# Sequence changes in a 66-residue minibinder against an Mrr-domain protein from Bdellovibrionota

## Sequences and site

The target was the Mrr domain-containing protein of a type IV restriction endonuclease, a class of enzymes that cut modified DNA; the sequence may be one domain of it.

Target sequence: MSSLVKKFVTSCTLTFKAFEHEVIISKNQSNMWNFMAVNKRKDKVYAVYCAPRLASAKALVKVAMKKVPPDARLVVVTSEFTIEEKMQAEQDGYTLVTLSLLSKYGTEMLDLRQRDGEEVSNLLSA

Starting binder sequence, the first parent sequence: QYVISADELREPVRRLRRAIRALRRNGGDRSRSARAFPRIMDLIIEFGDNPEFQEALEALLREANQ

All structures and binding effects described here were computed, and none was measured.

The target site combined a nonpolar floor (F16, F19, V75, T95, V97, L102, M109, L112) with a charged rim. K44, K86, K104 and R113 supplied positive charge, and E20 and E108 negative charge. Y46 and Y105 offered both aromatic surface and a polar group.

In the starting model, helix 2 of the binder crossed the center of this site. Its F37 covered the target's F19, E20, M109 and R113, while M41, I44 and I45 lay against the nonpolar floor. Helix 3 placed L57, E58 and L61 near the target's Y105, E108 and M109. Binder acids D42, D49 and E58 faced the target's K44, K86 and K104.

## Helix 2 center: binder positions 37 and 41

The first mutant combined L23R in helix 1, F37W in helix 2 and L61N in helix 3. The predicted effect was negative, and the parent sequence was kept. W37 held all four target contacts of F37, and R23 gained a salt bridge with the target's D116. At position 61, however, leucine's contacts with Y105, E108 and M109 gave way to a single hydrogen bond to E108. Loss of nonpolar contact there may have contributed, but the three changes were not separated.

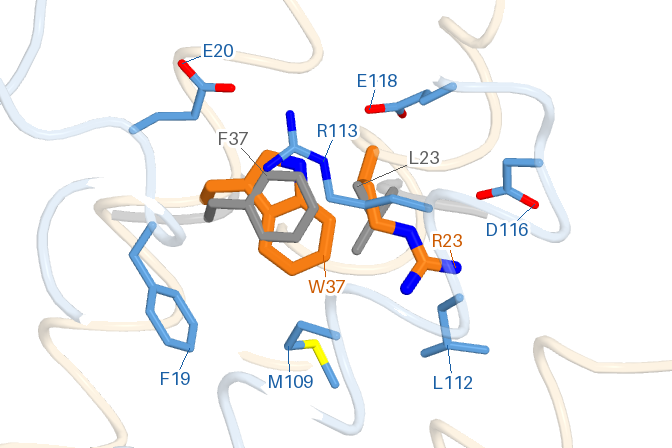
Close-up of F37W and L23R near target residues F19, M109, R113 and D116, with the old side chains gray, the new ones orange and the target blue. Each close-up shows one of several predicted models, with close polar atoms joined by dashes; a bond that most other predictions lack is treated as absent in the text.

The next mutant carried R24L, M41I and A64F, one change in each helix. Its predicted effect was strongly negative, so none was carried forward. The model did not place this binder reliably on the target, which left no contacts to interpret. In the parent sequence, M41 had reached the target's T15, F16, F19, H21 and L102, whereas R24 and A64 had only grazed L112.

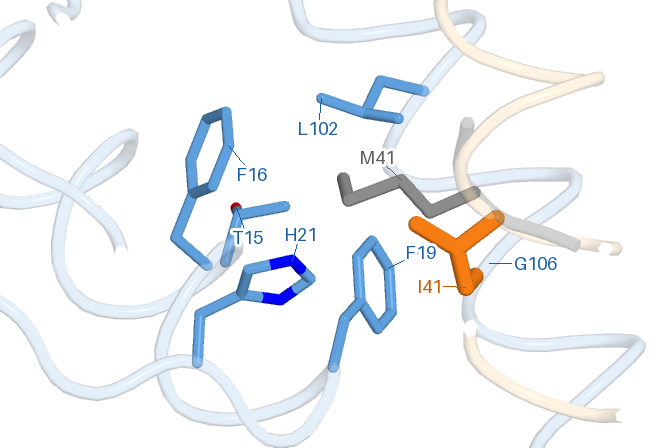
Close-up of M41I, with target residues F16, F19, H21 and L102.

F37L, M41D and L57A were then tested together on the unchanged parent sequence. Again the predicted effect was strongly negative. L37 kept the contacts of F37, and the smaller A57 still touched the target's Y105. D41 formed a hydrogen bond to H21 but lost T15, F16 and L102. A charged side chain is poorly suited to such a nonpolar pocket, a likely though unisolated reason for the result.

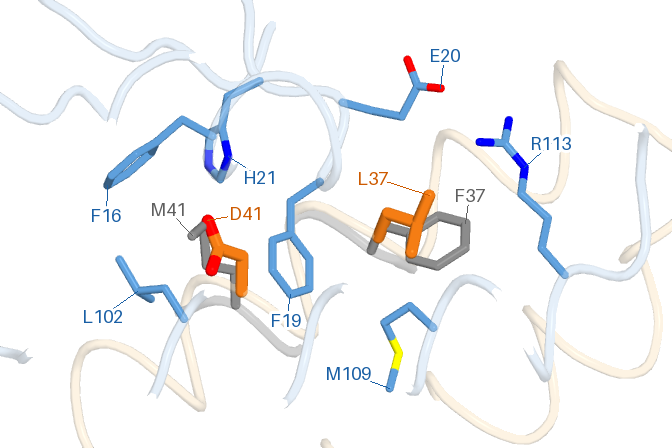
Close-up of F37L and M41D, with target residues F16, F19, H21, L102 and M109.

## Interface edges: binder positions 38 and 2

In the following mutant, P38S was the only change, in helix 2. The predicted effect was close to neutral, and proline stayed. P38 had rested against the target's E20, H21 and N39; S38 instead contacted K40 and hydrogen-bonded to its backbone. One polar contact may have offset the nonpolar surface given up.

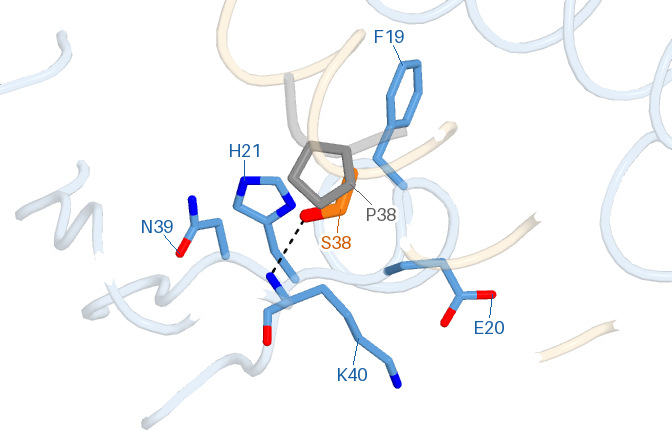
Close-up of P38S, with target residues E20, H21, N39 and K40.

Y2W, in the binder's N-terminal loop, was also tested alone. Here too there was almost no predicted effect, and the parent sequence did not change. Y2 had lain against the target's M87, while W2 made only slight contact with E90. The larger aromatic ring found no better footing at this edge.

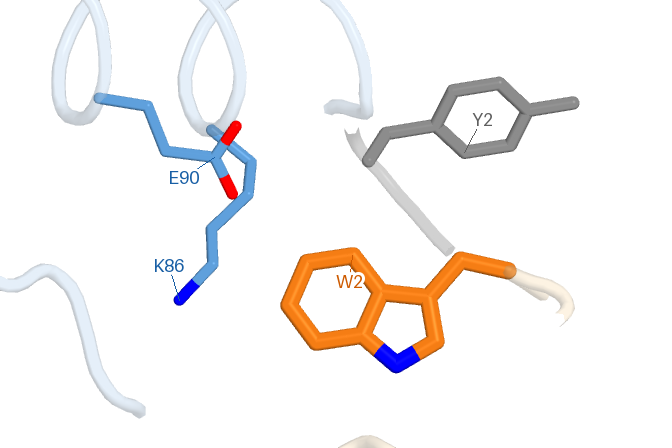
Close-up of Y2W, with the old binder laid onto the new pose and target residues K86 and E90 shown.

## Nonpolar floor and its flanks: binder positions 41, 45, 61 and 38

The next mutant joined three helix 2 changes, S31R, M41L and I45L. The predicted effect was positive, and all three entered the parent sequence. L41 kept the target's F16, F19 and H21 but gave up T15 and L102. L45 exchanged F16 for V75 and V97 while keeping Y46 and T95. R31, like S31, had no steady target contact. The broader nonpolar contact of L45 may have helped, although the three contributions were not separated.

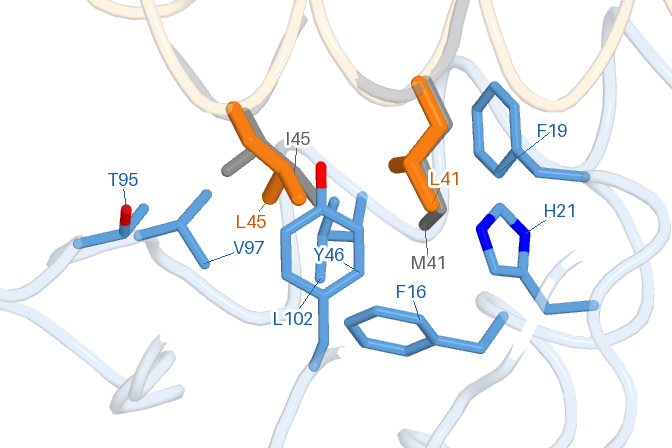
Close-up of I45L and M41L, with target residues F16, F19, Y46, T95 and V97.

On this new parent sequence, Y2V, I20F and L61N were combined. The predicted effect was negative, and the changes were dropped. F20, in helix 1, gained contact with the target's M109, but N61 lost Y105 and M109 and kept only E108, now with a hydrogen bond. V2 lost the slight touch of Y2 on E90. The polar side chain at position 61 was a plausible cause, still tied to two other changes.

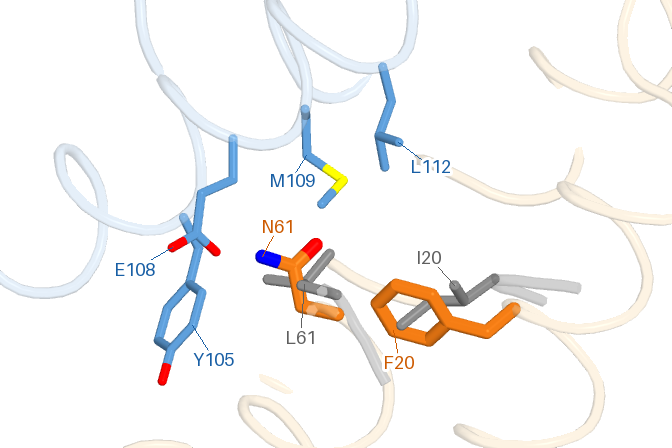
Close-up of L61N and I20F, with target residues Y105, E108, M109 and L112.

L23N, R30S and P38Y formed the next mutant. It too had a negative predicted effect, and the parent sequence was retained. Y38 gained contacts with the target's K40 and R41 and hydrogen-bonded to the backbone of K40. N23 hydrogen-bonded to the backbone of L112. L45 lost V97. The added contacts did not explain the outcome, and no one change could be blamed.

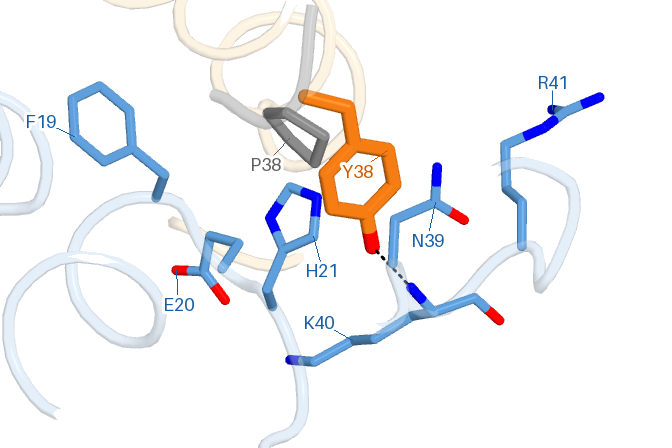
Close-up of P38Y, with target residues E20, H21, N39, K40 and R41.

## The L112 corner: binder positions 23, 65 and 38

L23F, in helix 1, was tested by itself. The predicted effect was positive, and F23 joined the parent sequence. L23 had only brushed the target's L112, whereas F23 made firm contact with L112 and D116. Its larger nonpolar surface probably covered this corner better. The binder's S33 also gained a hydrogen bond to E20.

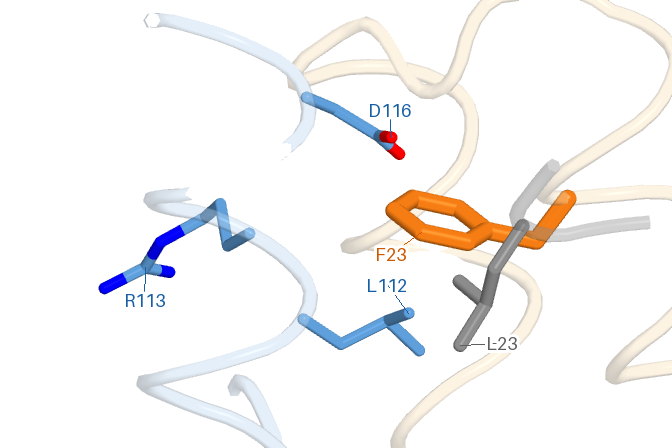
Close-up of L23F, with target residues L112, R113 and D116.

N65A, near the end of helix 3, followed as a single change. Its predicted effect was negligible, and asparagine remained. N65 had made light contact with the target's E108, D111, L112 and R115; A65 kept only a hydrogen bond from its own backbone to R115. The asparagine side chain therefore seemed to matter little.

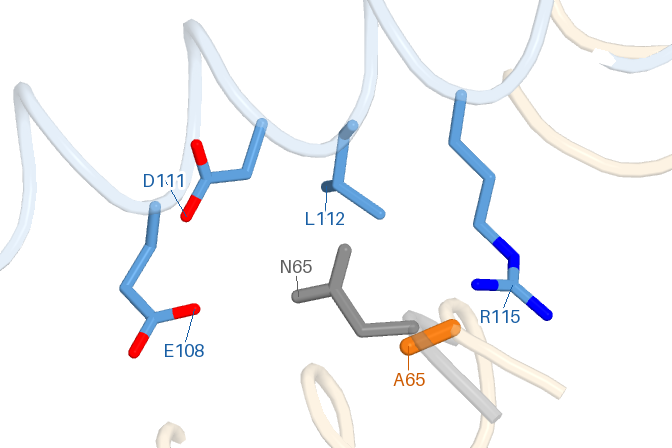
Close-up of N65A, with target residues E108, D111, L112 and R115.

Q1S, F23I and P38A were then changed together. The mutant showed a positive predicted effect and became the parent sequence. I23 kept the target's L112 but lost D116, while A38 only lightly touched F19, H21 and N39. Position 1 had no steady contact before or after. Elsewhere, R30 formed a salt bridge with E20, replacing the contacts of S33. That pairing of opposite charges may have helped, but the gain belongs to the set of three.

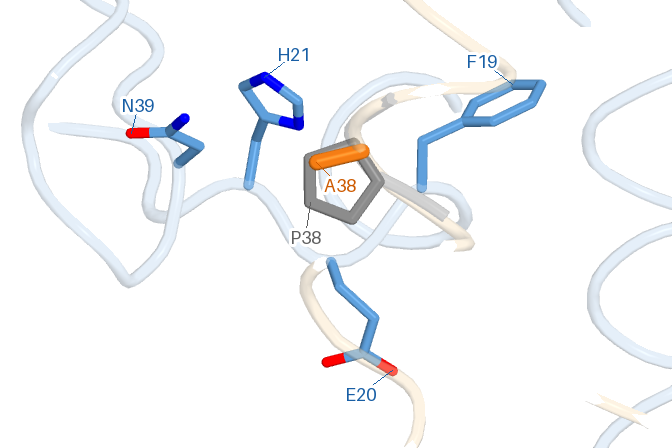
Close-up of P38A, with target residues F19, E20, H21 and N39.

## Helix 3 and the center of helix 2: binder positions 57, 37, 61 and 44

The next mutant carried Y2V, E46R and L57F. Its predicted effect was negative, and the parent sequence was kept. F57 extended from the target's Y105 to E108 and M109, but E58 lost its contacts with Y105 and L61 lost M109. V2 gave up the contact of Y2 with I83, and R46 came near R73, a like charge. Any of these losses could have contributed.

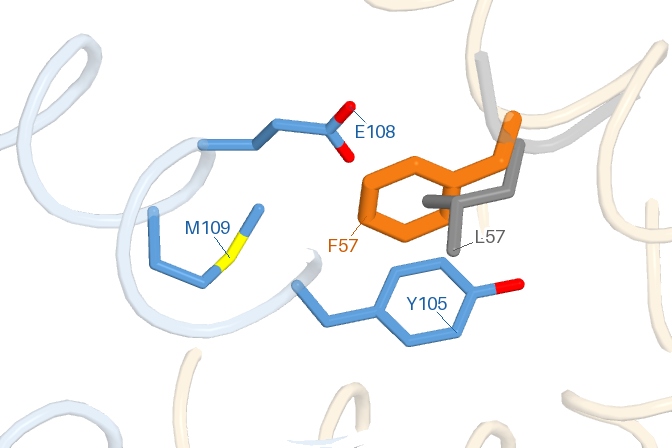
Close-up of L57F from the mutant with Y2V and E46R, with target residues Y105, E108 and M109.

F37I, L57F and E58R came next. The predicted effect was roughly neutral, so the set was not adopted. I37 kept the target's F19, E20, M109 and R113 but lost L112. R58 exchanged the salt bridge with K104 for one with E108. Replacing one charge pair with another may have limited the cost.

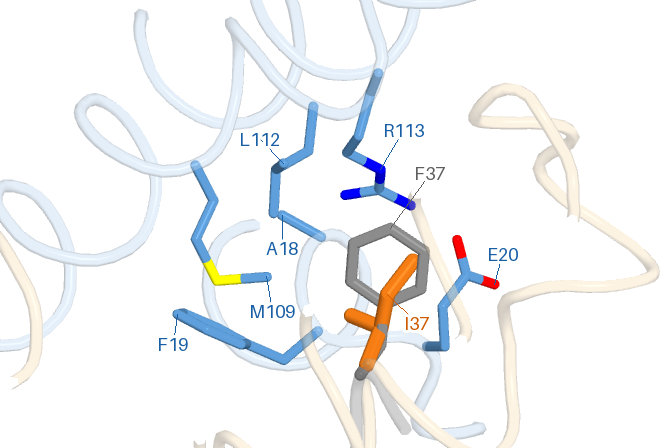
Close-up of F37I from the mutant with L57F and E58R, with target residues F19, E20, M109, L112 and R113.

L61N was now tested alone in helix 3. The predicted effect was strongly negative, and leucine stayed. L61 had lain against the target's E108 and M109; N61 barely reached E108 and L112, and the neighboring E58 lost its contacts with Y105. This mutant isolated the change, and a polar side chain appeared costly beside M109.

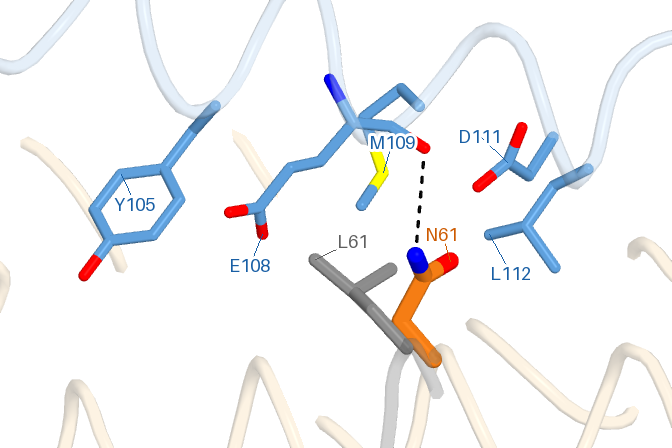
Close-up of L61N as a single change, with target residues Y105, E108, M109 and L112.

G27P, F37I and I44V were combined next. Little net effect was predicted, and nothing was carried forward. I37 again lost only the target's L112, and V44 kept Y105 but not F19. P27 lightly touched D116 and V120. R30 also lost its salt bridge with E20, so that pairing did not appear essential.

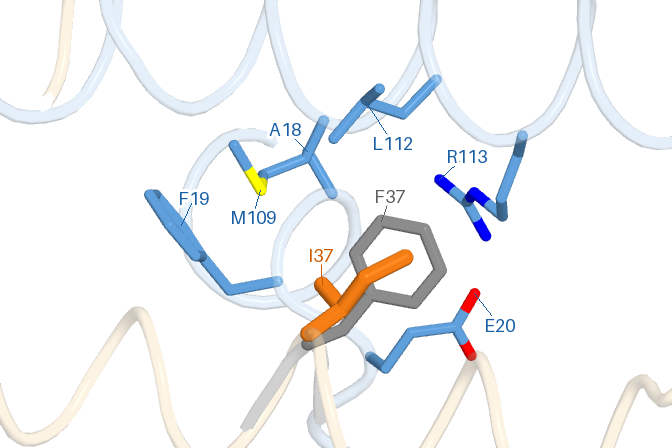
Close-up of F37I from the mutant with G27P and I44V, with target residues F19, E20, M109, L112 and R113.

I44V was then made alone in helix 2. The predicted effect was about neutral, leaving the parent sequence in place. V44 kept the target's Y105 and lost F19, as before. Valine is only slightly smaller than isoleucine and equally nonpolar, which may be why the change was tolerated.

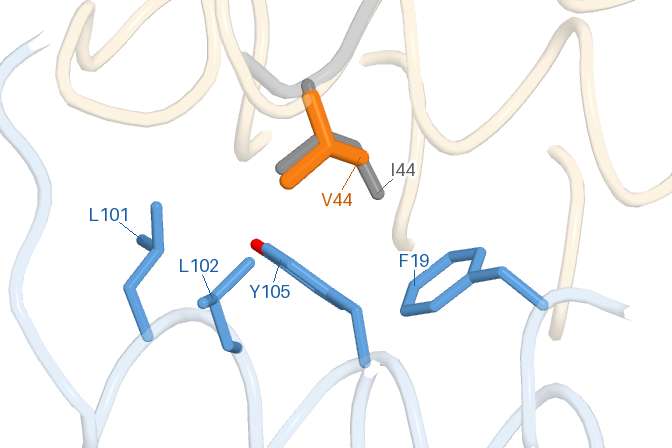
Close-up of I44V as a single change, with target residues F19, L101, L102 and Y105.

L57F was likewise tested alone in helix 3. Essentially no predicted effect was seen, and leucine was retained. F57 added the target's M109 to Y105, while L61 lost M109. One nonpolar contact seems to have replaced another. Phenylalanine alone thus did not account for the negative result with Y2V and E46R.

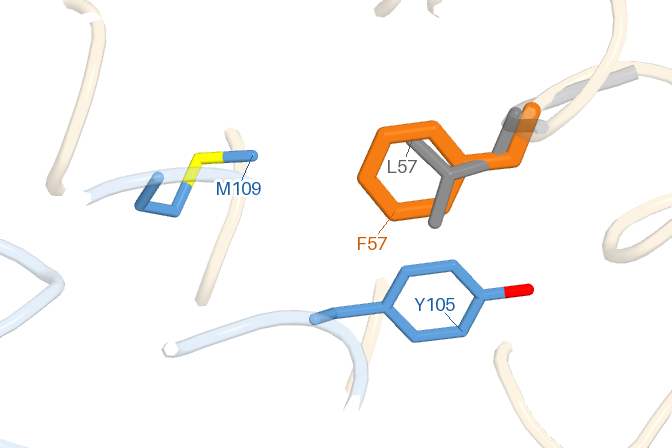
Close-up of L57F as a single change, with target residues Y105 and M109.

I4V, S33V and L57F made up the following mutant. The predicted effect was negative, and the parent sequence stood. F57 made the same contacts as it had alone, so the penalty probably involved I4V, S33V or the combination. V4 had no steady target contact, and V33 only grazed R113. R30 lost E20, but the same loss had accompanied a neutral result earlier. The contacts left the cause open.

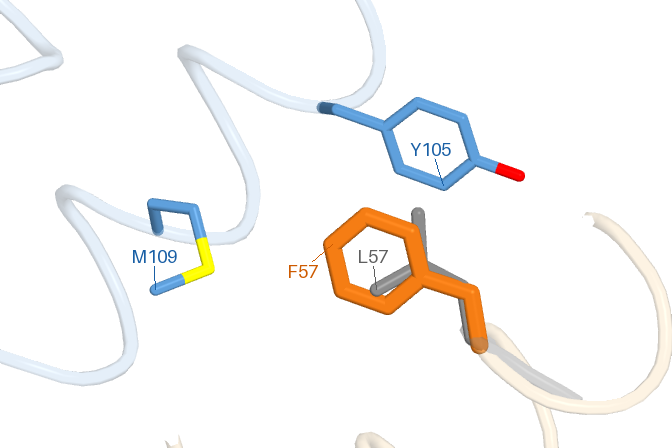
Close-up of L57F from the mutant with I4V and S33V, with target residues Y105 and M109.

## The best sequence and its interface

The best sequence was the parent established by Q1S, F23I and P38A. Relative to the start it carried Q1S, L23I, S31R, P38A, M41L and I45L, and its overall predicted effect was strongly positive.

Best binder sequence: SYVISADELREPVRRLRRAIRAIRRNGGDRRRSARAFARILDLILEFGDNPEFQEALEALLREANQ

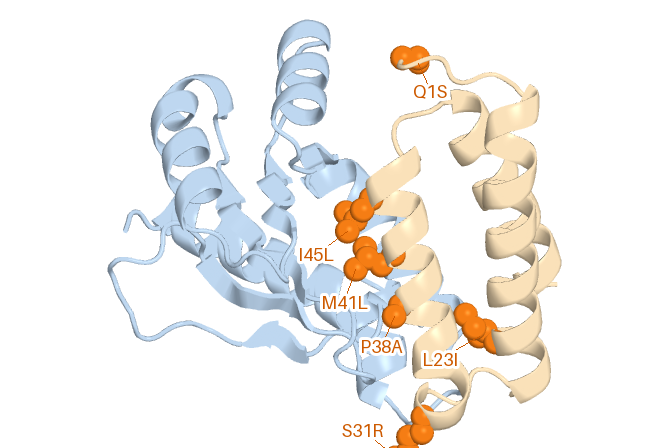
The whole complex, with the target pale blue, the binder pale orange and the side chains that differ from the start shown as orange spheres.

## What this target wants from a binder

The predictions favored a continuous nonpolar surface on helix 2, facing the target's floor. Leucines at binder positions 41 and 45 belonged to a favorable set, though their separate shares are unknown. Aspartate at 41 appeared only in a strongly unfavorable set. Position 37 needed nonpolar bulk over F19 and M109: phenylalanine served well, and isoleucine appeared in two neutral sets. Position 44 accepted isoleucine or valine.

On helix 3, position 61 gave the clearest warning: leucine was favored beside M109, and asparagine was strongly unfavorable even alone. Position 57 accepted leucine or phenylalanine against Y105.

Near L112, position 23 favored a nonpolar side chain. Phenylalanine improved on leucine alone, and isoleucine was part of a later gain; arginine and asparagine occurred only in unfavorable sets. Position 38 tolerated small residues, while tyrosine's extra contacts came with a poorer result.

At the rim, binder acids at 42, 49 and 58 matched the target's K44, K86 and K104. The first two were never varied, and arginine at 58 was tolerated in a neutral set, so these pairings are reasonable choices rather than proven needs. The main things to avoid are polar replacements in the nonpolar center and the assumption that more contacts mean a better predicted binder.